Reading a charged, greasy groove: a binder against a LuxR-type regulator

The site considered here poses a mixed chemical problem. Its floor is built from small, oily side chains, its rim carries several positive charges, and acidic groups sit at the far edges. A binder must cover the oily part without burying unpaired charge, and must also answer the charges around it. The target is a LuxR family transcriptional regulator from an Armatimonadota bacterium, possibly a single domain of it; proteins of this family typically bind DNA through a helix-turn-helix domain. Every structure and every verdict on binding below comes from computation, and nothing here has been measured in a laboratory.

Target sequence: MPSQRTTKKNPLSPRETEVLGLVAQGLTSREISDELGIQKCTVDYHLERVFRKLGVRNRVHAVRIALQRGYIPLYTSDAD

The binder is a 73-residue miniprotein, and this is the first incumbent: SEDARNPETPRGRARLDRRRRLRALQEGLRLWGVFQARGDLRARDRGYDALAAAKSAREMEEVVERMRREAAQ

Structure prediction before any mutation:
Amino acid sequence: MPSQRTTKKNPLSPRETEVLGLVAQGLTSREISDELGIQKCTVDYHLERVFRKLGVRNRVHAVRIALQRGYIPLYTSDAD
Amino acid sequence: SEDARNPETPRGRARLDRRRRLRALQEGLRLWGVFQARGDLRARDRGYDALAAAKSAREMEEVVERMRREAAQ
Repeated sequence: MPSQRTTKKNPLSPRETEVLGLVAQGLTSREISDELGIQKCTVDYHLERVFRKLGVRNRVHAVRIALQRGYIPLYTSDAD
Repeated sequence: SEDARNPETPRGRARLDRRRRLRALQEGLRLWGVFQARGDLRARDRGYDALAAAKSAREMEEVVERMRREAAQ
């Protein structure tokens, strides 16, 4: 059988990973655009690419898959 | 001029709403695992689709509350 060495290489670009990580922290596309200094449409474009690359249809599924595969860090809520 | 920690200001409200969305998202992720372990795949997927469709922190919280009630059954 093929080996289980198949790596979990992150198929997301650095920017896509960054955007999805901010989604996982509860930010909206508008808040992400403000945080990164890019247009909201550019944020949405990155998310659409994320959806295609991960085979998912929305951001909640994307966050779960990315957390499960280790593409983004597990985020804990701040105490305030 | 506005204090982001003051919830009566626009920036303060935005900060609180972001934290509410984060908490709701994290709880939805937990409840996904509950439904998955139970084999209730309809509730699992229904919950995630509703959570993704929510337009506000309040709507996300309403979805999570419904998921919690379903999980408690």

On the target, V23, A24, V60, V63 and L67 supply oily surface, R57, R59 and R64 supply positive charge, and E31 and D80 supply negative charge. The binder meets them with two helices. On helix 1, R18 lies over the target's G26 and L27, while R21 pairs with E31 and hydrogen-bonds to the backbone of G26. L22 sits among Q25, Y75 and S77, L25 covers A24 and V60, Q26 hydrogen-bonds to the backbone of Y75, and L29 and W32 both lie against R64. On helix 2, Y48 spans V60, H61 and R64, D49 pairs with R57, L51 covers V60, and A52 nestles against N58 and V60. Each round changes the incumbent, which is replaced only when a variant is predicted to be better.

1. The first round makes one substitution on the binder's helix 2, A52→W. It is predicted to be strongly harmful, and the incumbent stays. A52 is a small side chain resting on the target's N58 and V60. With tryptophan there, the model finds no placement it can trust, so no new contacts can be read. A likely reason is size: the large ring system probably does not fit where a methyl group did.

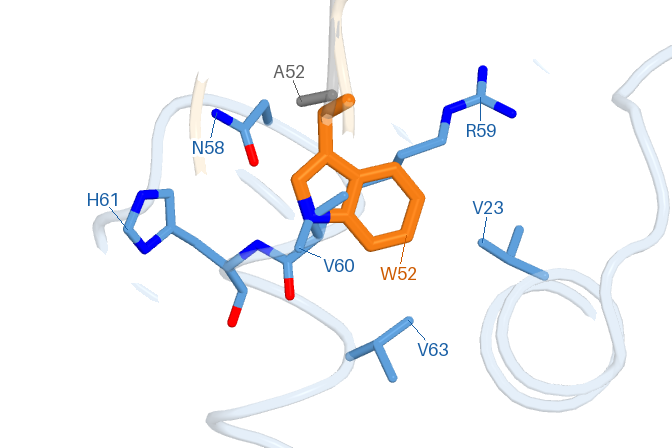
Close-up of A52→W laid onto the earlier design's pose, with the old side chain in gray, the new one in orange and target residues, including N58 and V60, in blue. Throughout, dashed lines are the polar contacts of just the one model drawn; the text goes by what most predictions agree on, which may be fewer bonds.

2. Two substitutions on helix 1 come together, A14→V and L25→D. The pair is predicted to be strongly harmful and is set aside. A14 only grazes the target's E31, whereas L25 lies on the oily A24 and V60. The variant has no dependable pose, so neither new side chain can be assigned a contact. The aspartate is the likelier culprit, since it would set a negative charge against oily surface, but the pair was not separated.

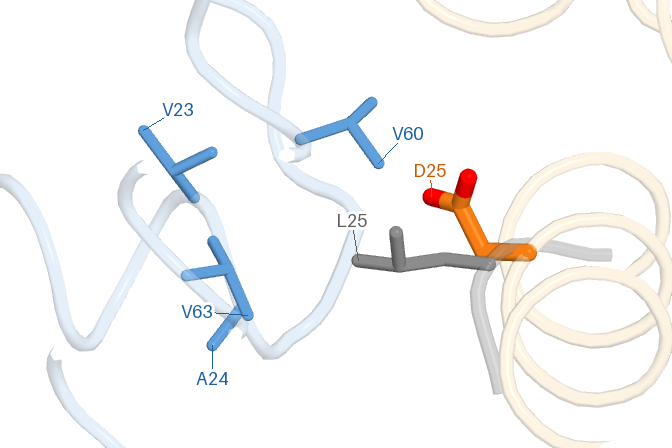
Close-up of L25→D laid onto the earlier design's pose, with target residues V23, A24, V60 and V63.

3. Next, R18→M and R21→K are tried together on helix 1. This combination, too, is dropped: it is predicted to be strongly harmful. In the incumbent, R18 covers the target's G26 and L27, and R21 combines a salt bridge to E31 with a hydrogen bond to the backbone of G26 and packing on G26 and T28. The model cannot place the variant reliably. Lysine keeps the positive charge, so loss of charge at position 21 cannot be the explanation; methionine does lose it at position 18, which may matter so close to E31.

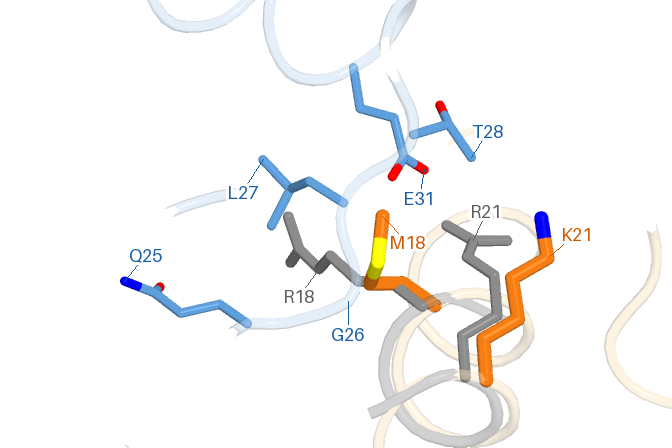
Close-up of R18→M and R21→K laid onto the earlier design's pose, with target residues Q25, G26, L27, T28 and E31.

4. This round pairs W32→F, late in helix 1, with L51→K on helix 2. Together they are predicted to be strongly harmful, and neither is kept. W32 lies against the target's R64, and L51 against V60. Once again the variant lacks a trustworthy pose. The lysine plausibly hurts by bringing a charge to oily V60, though the phenylalanine's share remains unknown.

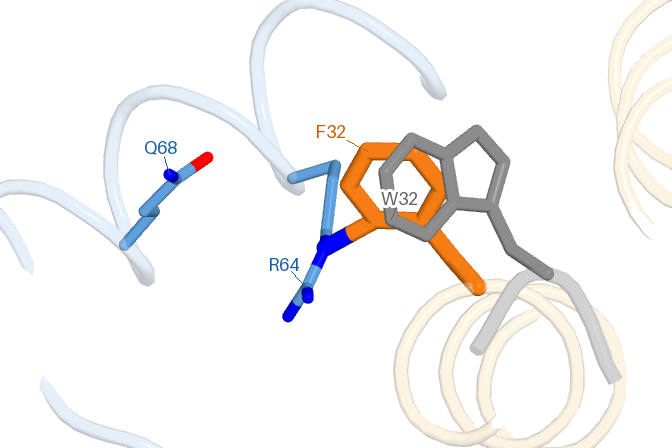
Close-up of W32→F, with target residues R64 and Q68.

5. R19→Y and L29→W, both on helix 1, form the next pair. The result is predicted to be harmful, plainly though not as severely as in the rounds before, and the incumbent stands. R19 starts out against the target's D78, and the tyrosine keeps no lasting contact. L29 starts out on R64, while the tryptophan turns to the oily V63 and L67. Elsewhere, the binder's L25 loses A24 and Q26 loses its hydrogen bond to the backbone of Y75. One reading is that the bulkier tryptophan gains oily contact at the cost of its neighbors' fit.

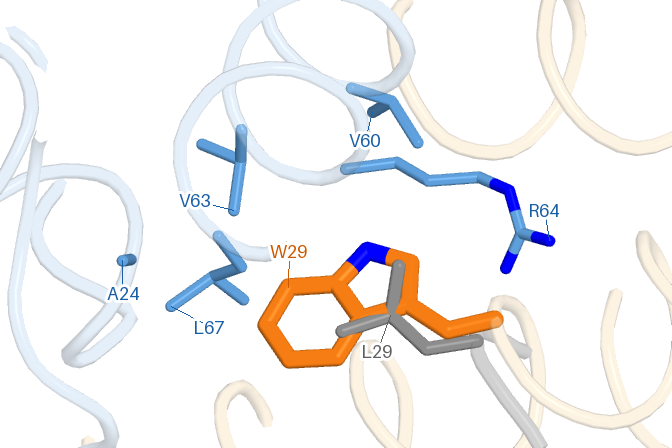
Close-up of L29→W, with target residues A24, V60, V63, R64 and L67.

6. Positions 25 and 29 on helix 1 now change together, through L25→F and L29→E. The pair is predicted to be strongly harmful and goes no further. L25 covers the target's A24 and V60, and L29 rests on R64. No reliable pose emerges for the variant. A glutamate near R64 is at least compatible in charge, so the larger phenylalanine over A24 and V60 is a reasonable suspect, but this round cannot settle it.

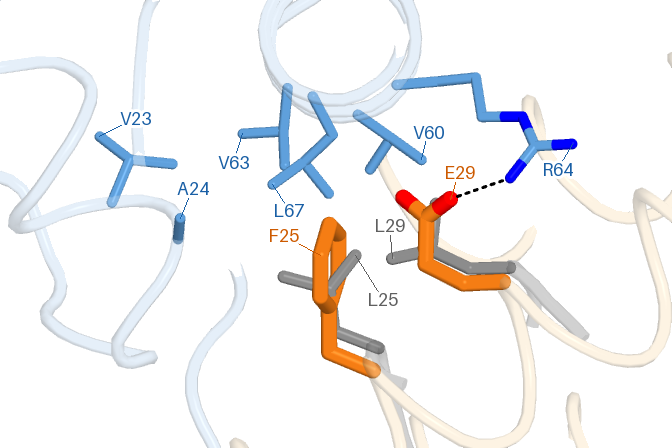
Close-up of L25→F and L29→E, with target residues V23, A24, V60, V63, R64 and L67.

7. One substitution falls near the end of helix 1, Q36→E, and the other on helix 2, Y48→I. Together they are predicted to be helpful, by a plain margin, and both are carried into the new incumbent. Q36 has no lasting contact, and E36 just brushes the target's R64. Y48 spans V60, H61 and R64; I48 keeps V60 and H61 but gives up R64. The binder's R19 also loses D78. Isoleucine suits oily V60, and a negative charge suits the neighborhood of R64, but the gain cannot be divided between them.

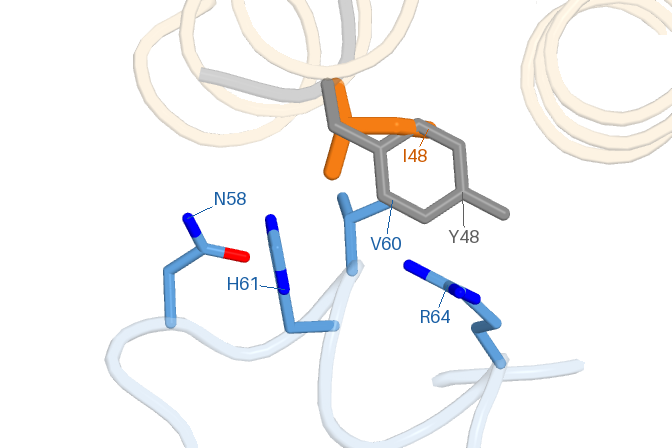
Close-up of Y48→I, with target residues N58, V60, H61 and R64.

8. A single substitution, R15→M, tests the early part of helix 1. It is predicted to be harmless, with no real change either way, and the incumbent keeps its arginine. R15 makes only a glancing approach to the target's A79 and D80, and methionine makes no lasting contact at all. Little is lost, presumably because little was there.

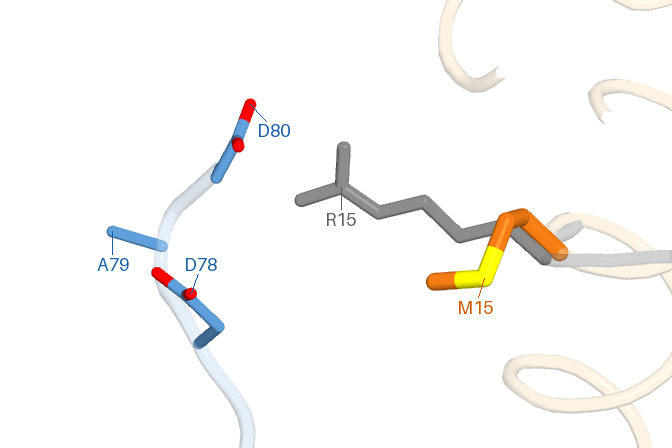
Close-up of R15→M, with target residues D78, A79 and D80.

9. The next substitution, R5→Q, lies in the loop ahead of helix 1. Harmless is again the prediction, and the incumbent is unchanged. R5 lightly touches the target's D80, and glutamine holds nothing steadily. Arginine could in principle attract that aspartate, but so slight a contact seems to contribute little.

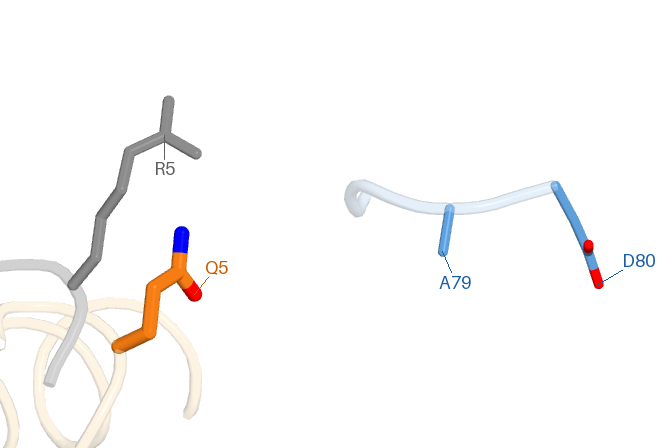
Close-up of R5→Q, with target residues A79 and D80.

10. R18→Y on helix 1 is combined with I48→Q on helix 2. The double change is predicted to be strongly harmful and is rejected. In the incumbent, R18 packs on the target's L27 and pairs with E31, while I48 covers V60 and H61. In the variant the whole binder is placed differently: Y18 lies on G26, R59 and V60, and Q48 only skims R64 and Q68. The uncharged tyrosine cannot replace the salt bridge, and polar glutamine is a poorer match for V60; either loss might contribute to the shift.

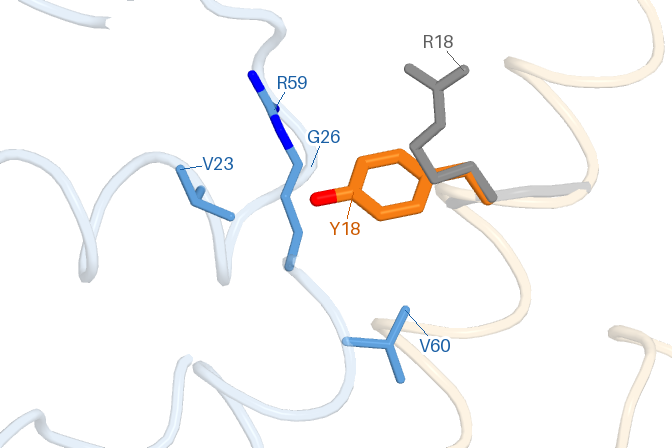
Close-up of R18→Y with the old binder laid onto the new pose, with target residues V23, G26, R59 and V60.

11. A14→M, near the start of helix 1, is tried alone. It is predicted to be harmless, and the incumbent retains its alanine. A14 barely reaches the target's E31, whereas the longer methionine packs against it. More contact does not bring a better prediction here, perhaps because an oily side chain offers an acidic one no charge to pair with.

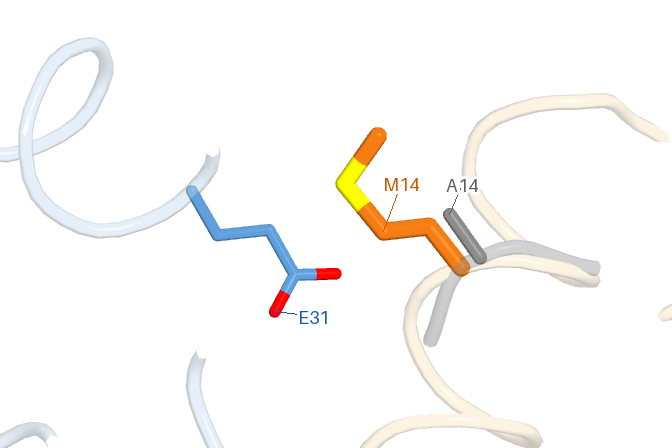
Close-up of A14→M, with target residue E31.

12. Position 15 on helix 1 is revisited with R15→L. Leucine there is predicted to be harmless, so the incumbent does not change. The arginine's faint touch on the target's A79 and D80 disappears, and leucine puts nothing lasting in its place. As with methionine, a marginal contact appears easy to give up.

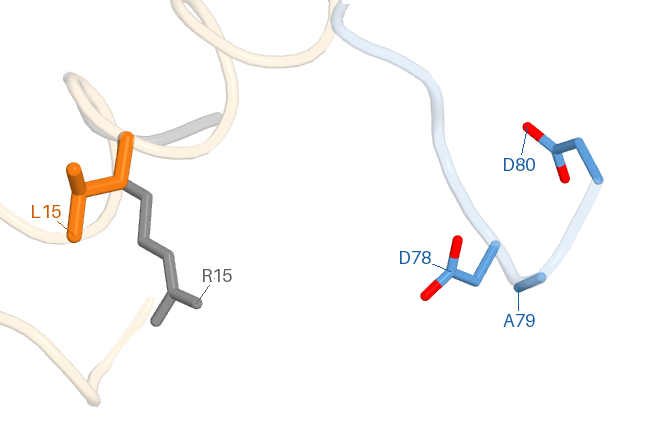
Close-up of R15→L, with target residues D78, A79 and D80.

13. Both substitutions are on helix 2 this time, I48→L and A52→E. Their combination is predicted to be strongly harmful and is not adopted. L48 keeps the isoleucine's contacts with the target's V60 and H61. A52 rests on N58 and V60; E52 stays on N58, moves onto R59 and forms a salt bridge with it, but no longer packs on V60. The binder's R21 also loses T28. The new charge pair evidently does not rescue the design, and exchanging a small, oily contact for a larger, charged one may be the problem.

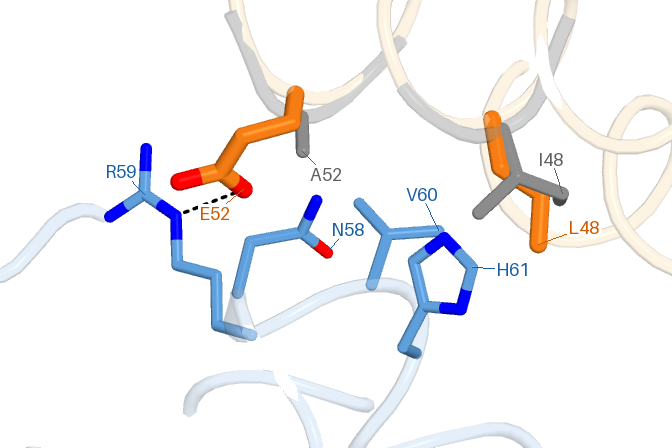
Close-up of I48→L and A52→E, with target residues N58, R59, V60 and H61.

14. Two tyrosines enter helix 1 through R18→Y and W32→Y. The prediction for the pair is strongly harmful, and the incumbent holds. R18 packs on the target's L27 and pairs with E31; Y18 keeps L27 and adds Q25, but the salt bridge is gone. W32 lies on R64, and Y32 stays there while gaining a hydrogen bond to H61. R21 loses its packing on T28. The missing charge pair with E31 is a plausible cause, although the two tyrosines were not tested apart.

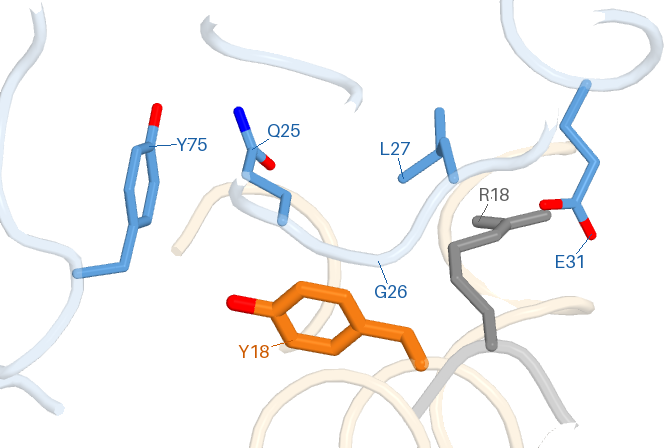
Close-up of R18→Y, with target residues Q25, G26, L27, E31 and Y75.

15. At position 32, still on helix 1, the single substitution is W32→L. It is predicted to be helpful, again by a plain margin, and leucine joins the incumbent. Both side chains pack on the target's R64. Elsewhere, the binder's D45 gains a salt bridge with R57, while R21 loses T28 and I48 loses V60. The added pairing of opposite charges may outweigh those losses, but the contacts alone do not prove it.

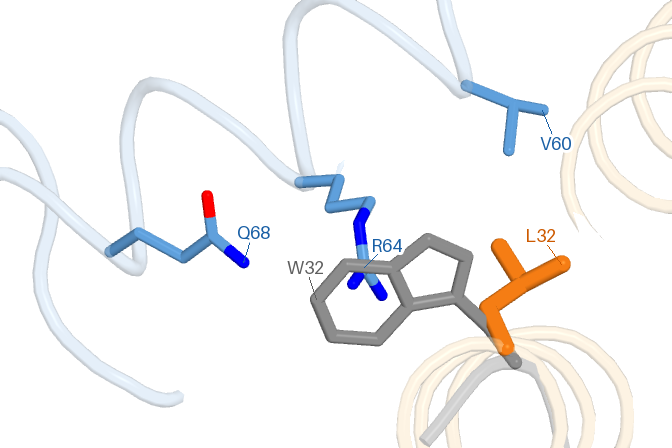
Close-up of W32→L, with target residues V60, R64 and Q68.

16. Next door on helix 1, G33→D is tried alone. It is predicted to be harmless, and the glycine stays. G33 has no lasting contact, whereas D33 forms a salt bridge with the target's R64. That looks attractive on paper, yet the prediction does not move. Perhaps R64, already covered by the binder's leucines, has little more to offer.

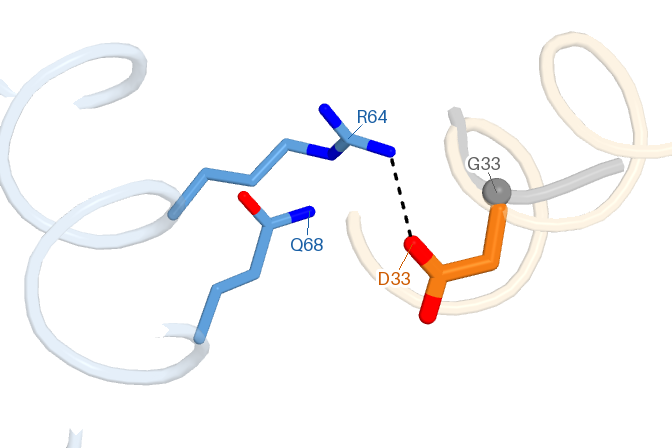
Close-up of G33→D, with target residues R64 and Q68.

17. R44→L falls at the start of helix 2. Removing this arginine is predicted to be harmless, and the incumbent remains as it was. Both the arginine and the leucine only graze the target's R64. Two positive charges gain nothing from being neighbors, but at so light a contact, removing one seems to matter little.

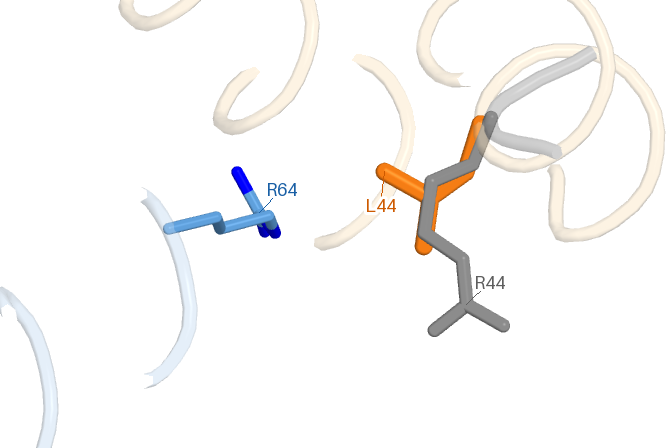
Close-up of R44→L, with target residue R64.

18. R21→Y on helix 1 is joined by A52→E on helix 2. The two together are predicted to be strongly harmful, and the incumbent is kept. R21 pairs with the target's E31 and hydrogen-bonds to the backbone of G26; Y21 merely packs on G26. A52 rests on N58 and V60; E52 stays on N58, pairs with R59 and hydrogen-bonds to the backbone of R59 and V60. Meanwhile L25 loses A24, and both D45 and D49 lose their salt bridges with R57. Tyrosine cannot supply the charge that E31 was paired with, which may be part of the cost.

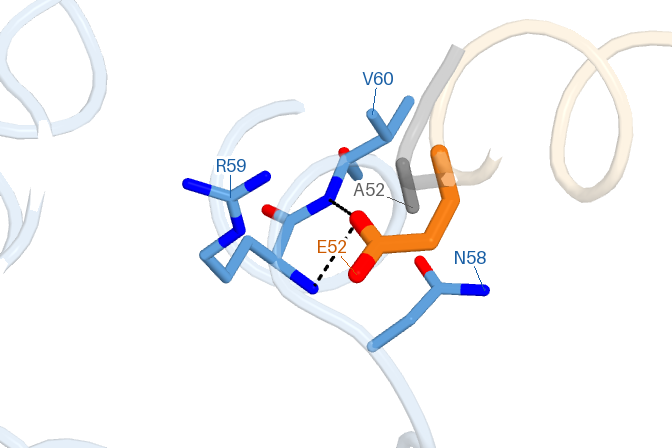
Close-up of A52→E, with target residues N58, R59 and V60.

The best design overall is therefore the incumbent set in round 15. It differs from the start by Q36→E, Y48→I and W32→L, and is predicted to be a large improvement on it. In its final computed model, E36 forms a salt bridge with the target's R64, D45 and D49 both pair with R57, and R15 and R19 pair with D80.

Best design: SEDARNPETPRGRARLDRRRRLRALQEGLRLLGVFEARGDLRARDRGIDALAAAKSAREMEEVVERMRREAAQ

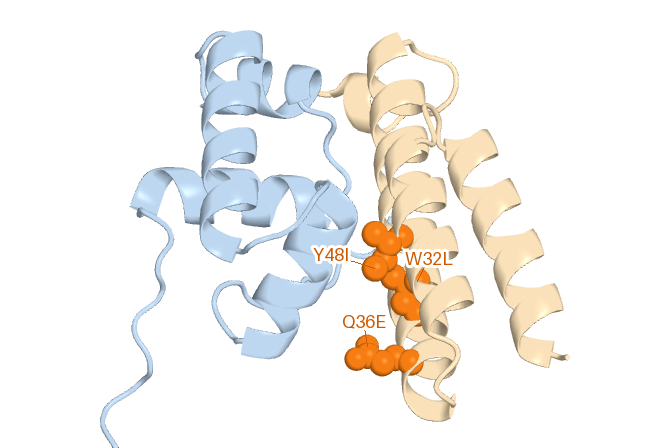
The whole final complex, with the target in pale blue, the binder in pale orange and the side chains that differ from the start shown as orange spheres.

What does this target want from a binder? The predictions favor oily side chains of modest size over its oily center. L25 covers A24 and V60, and neither aspartate nor phenylalanine does well in its place, though each was tried alongside another change. L51 also covers V60, and the one lysine tried there came in a failing pair. Position 52 is best left small: tryptophan alone is strongly harmful, and glutamate fails in both of its pairings despite its salt bridge with R59.

Around that center, the predictions favor matched charge. Arginine at 18 and 21 suits the region of G26, L27 and E31, and every variant that replaces either one fares badly, always in company with another change. Acidic D45 and D49 answer R57. Near R64, leucine at 32 is the clearest single gain, while E36 arrived together with I48, so their separate merits are unknown. At 48, isoleucine has the best support; glutamine and leucine appear only in failing pairs.

At the edges there is freedom. Positions 5, 14, 15, 33 and 44 each tolerate the single changes tried, even when a new contact forms. The broader caution is that one more contact, even a salt bridge, is not by itself an improvement: what the predictions favor is a contact that leaves the neighboring ones intact.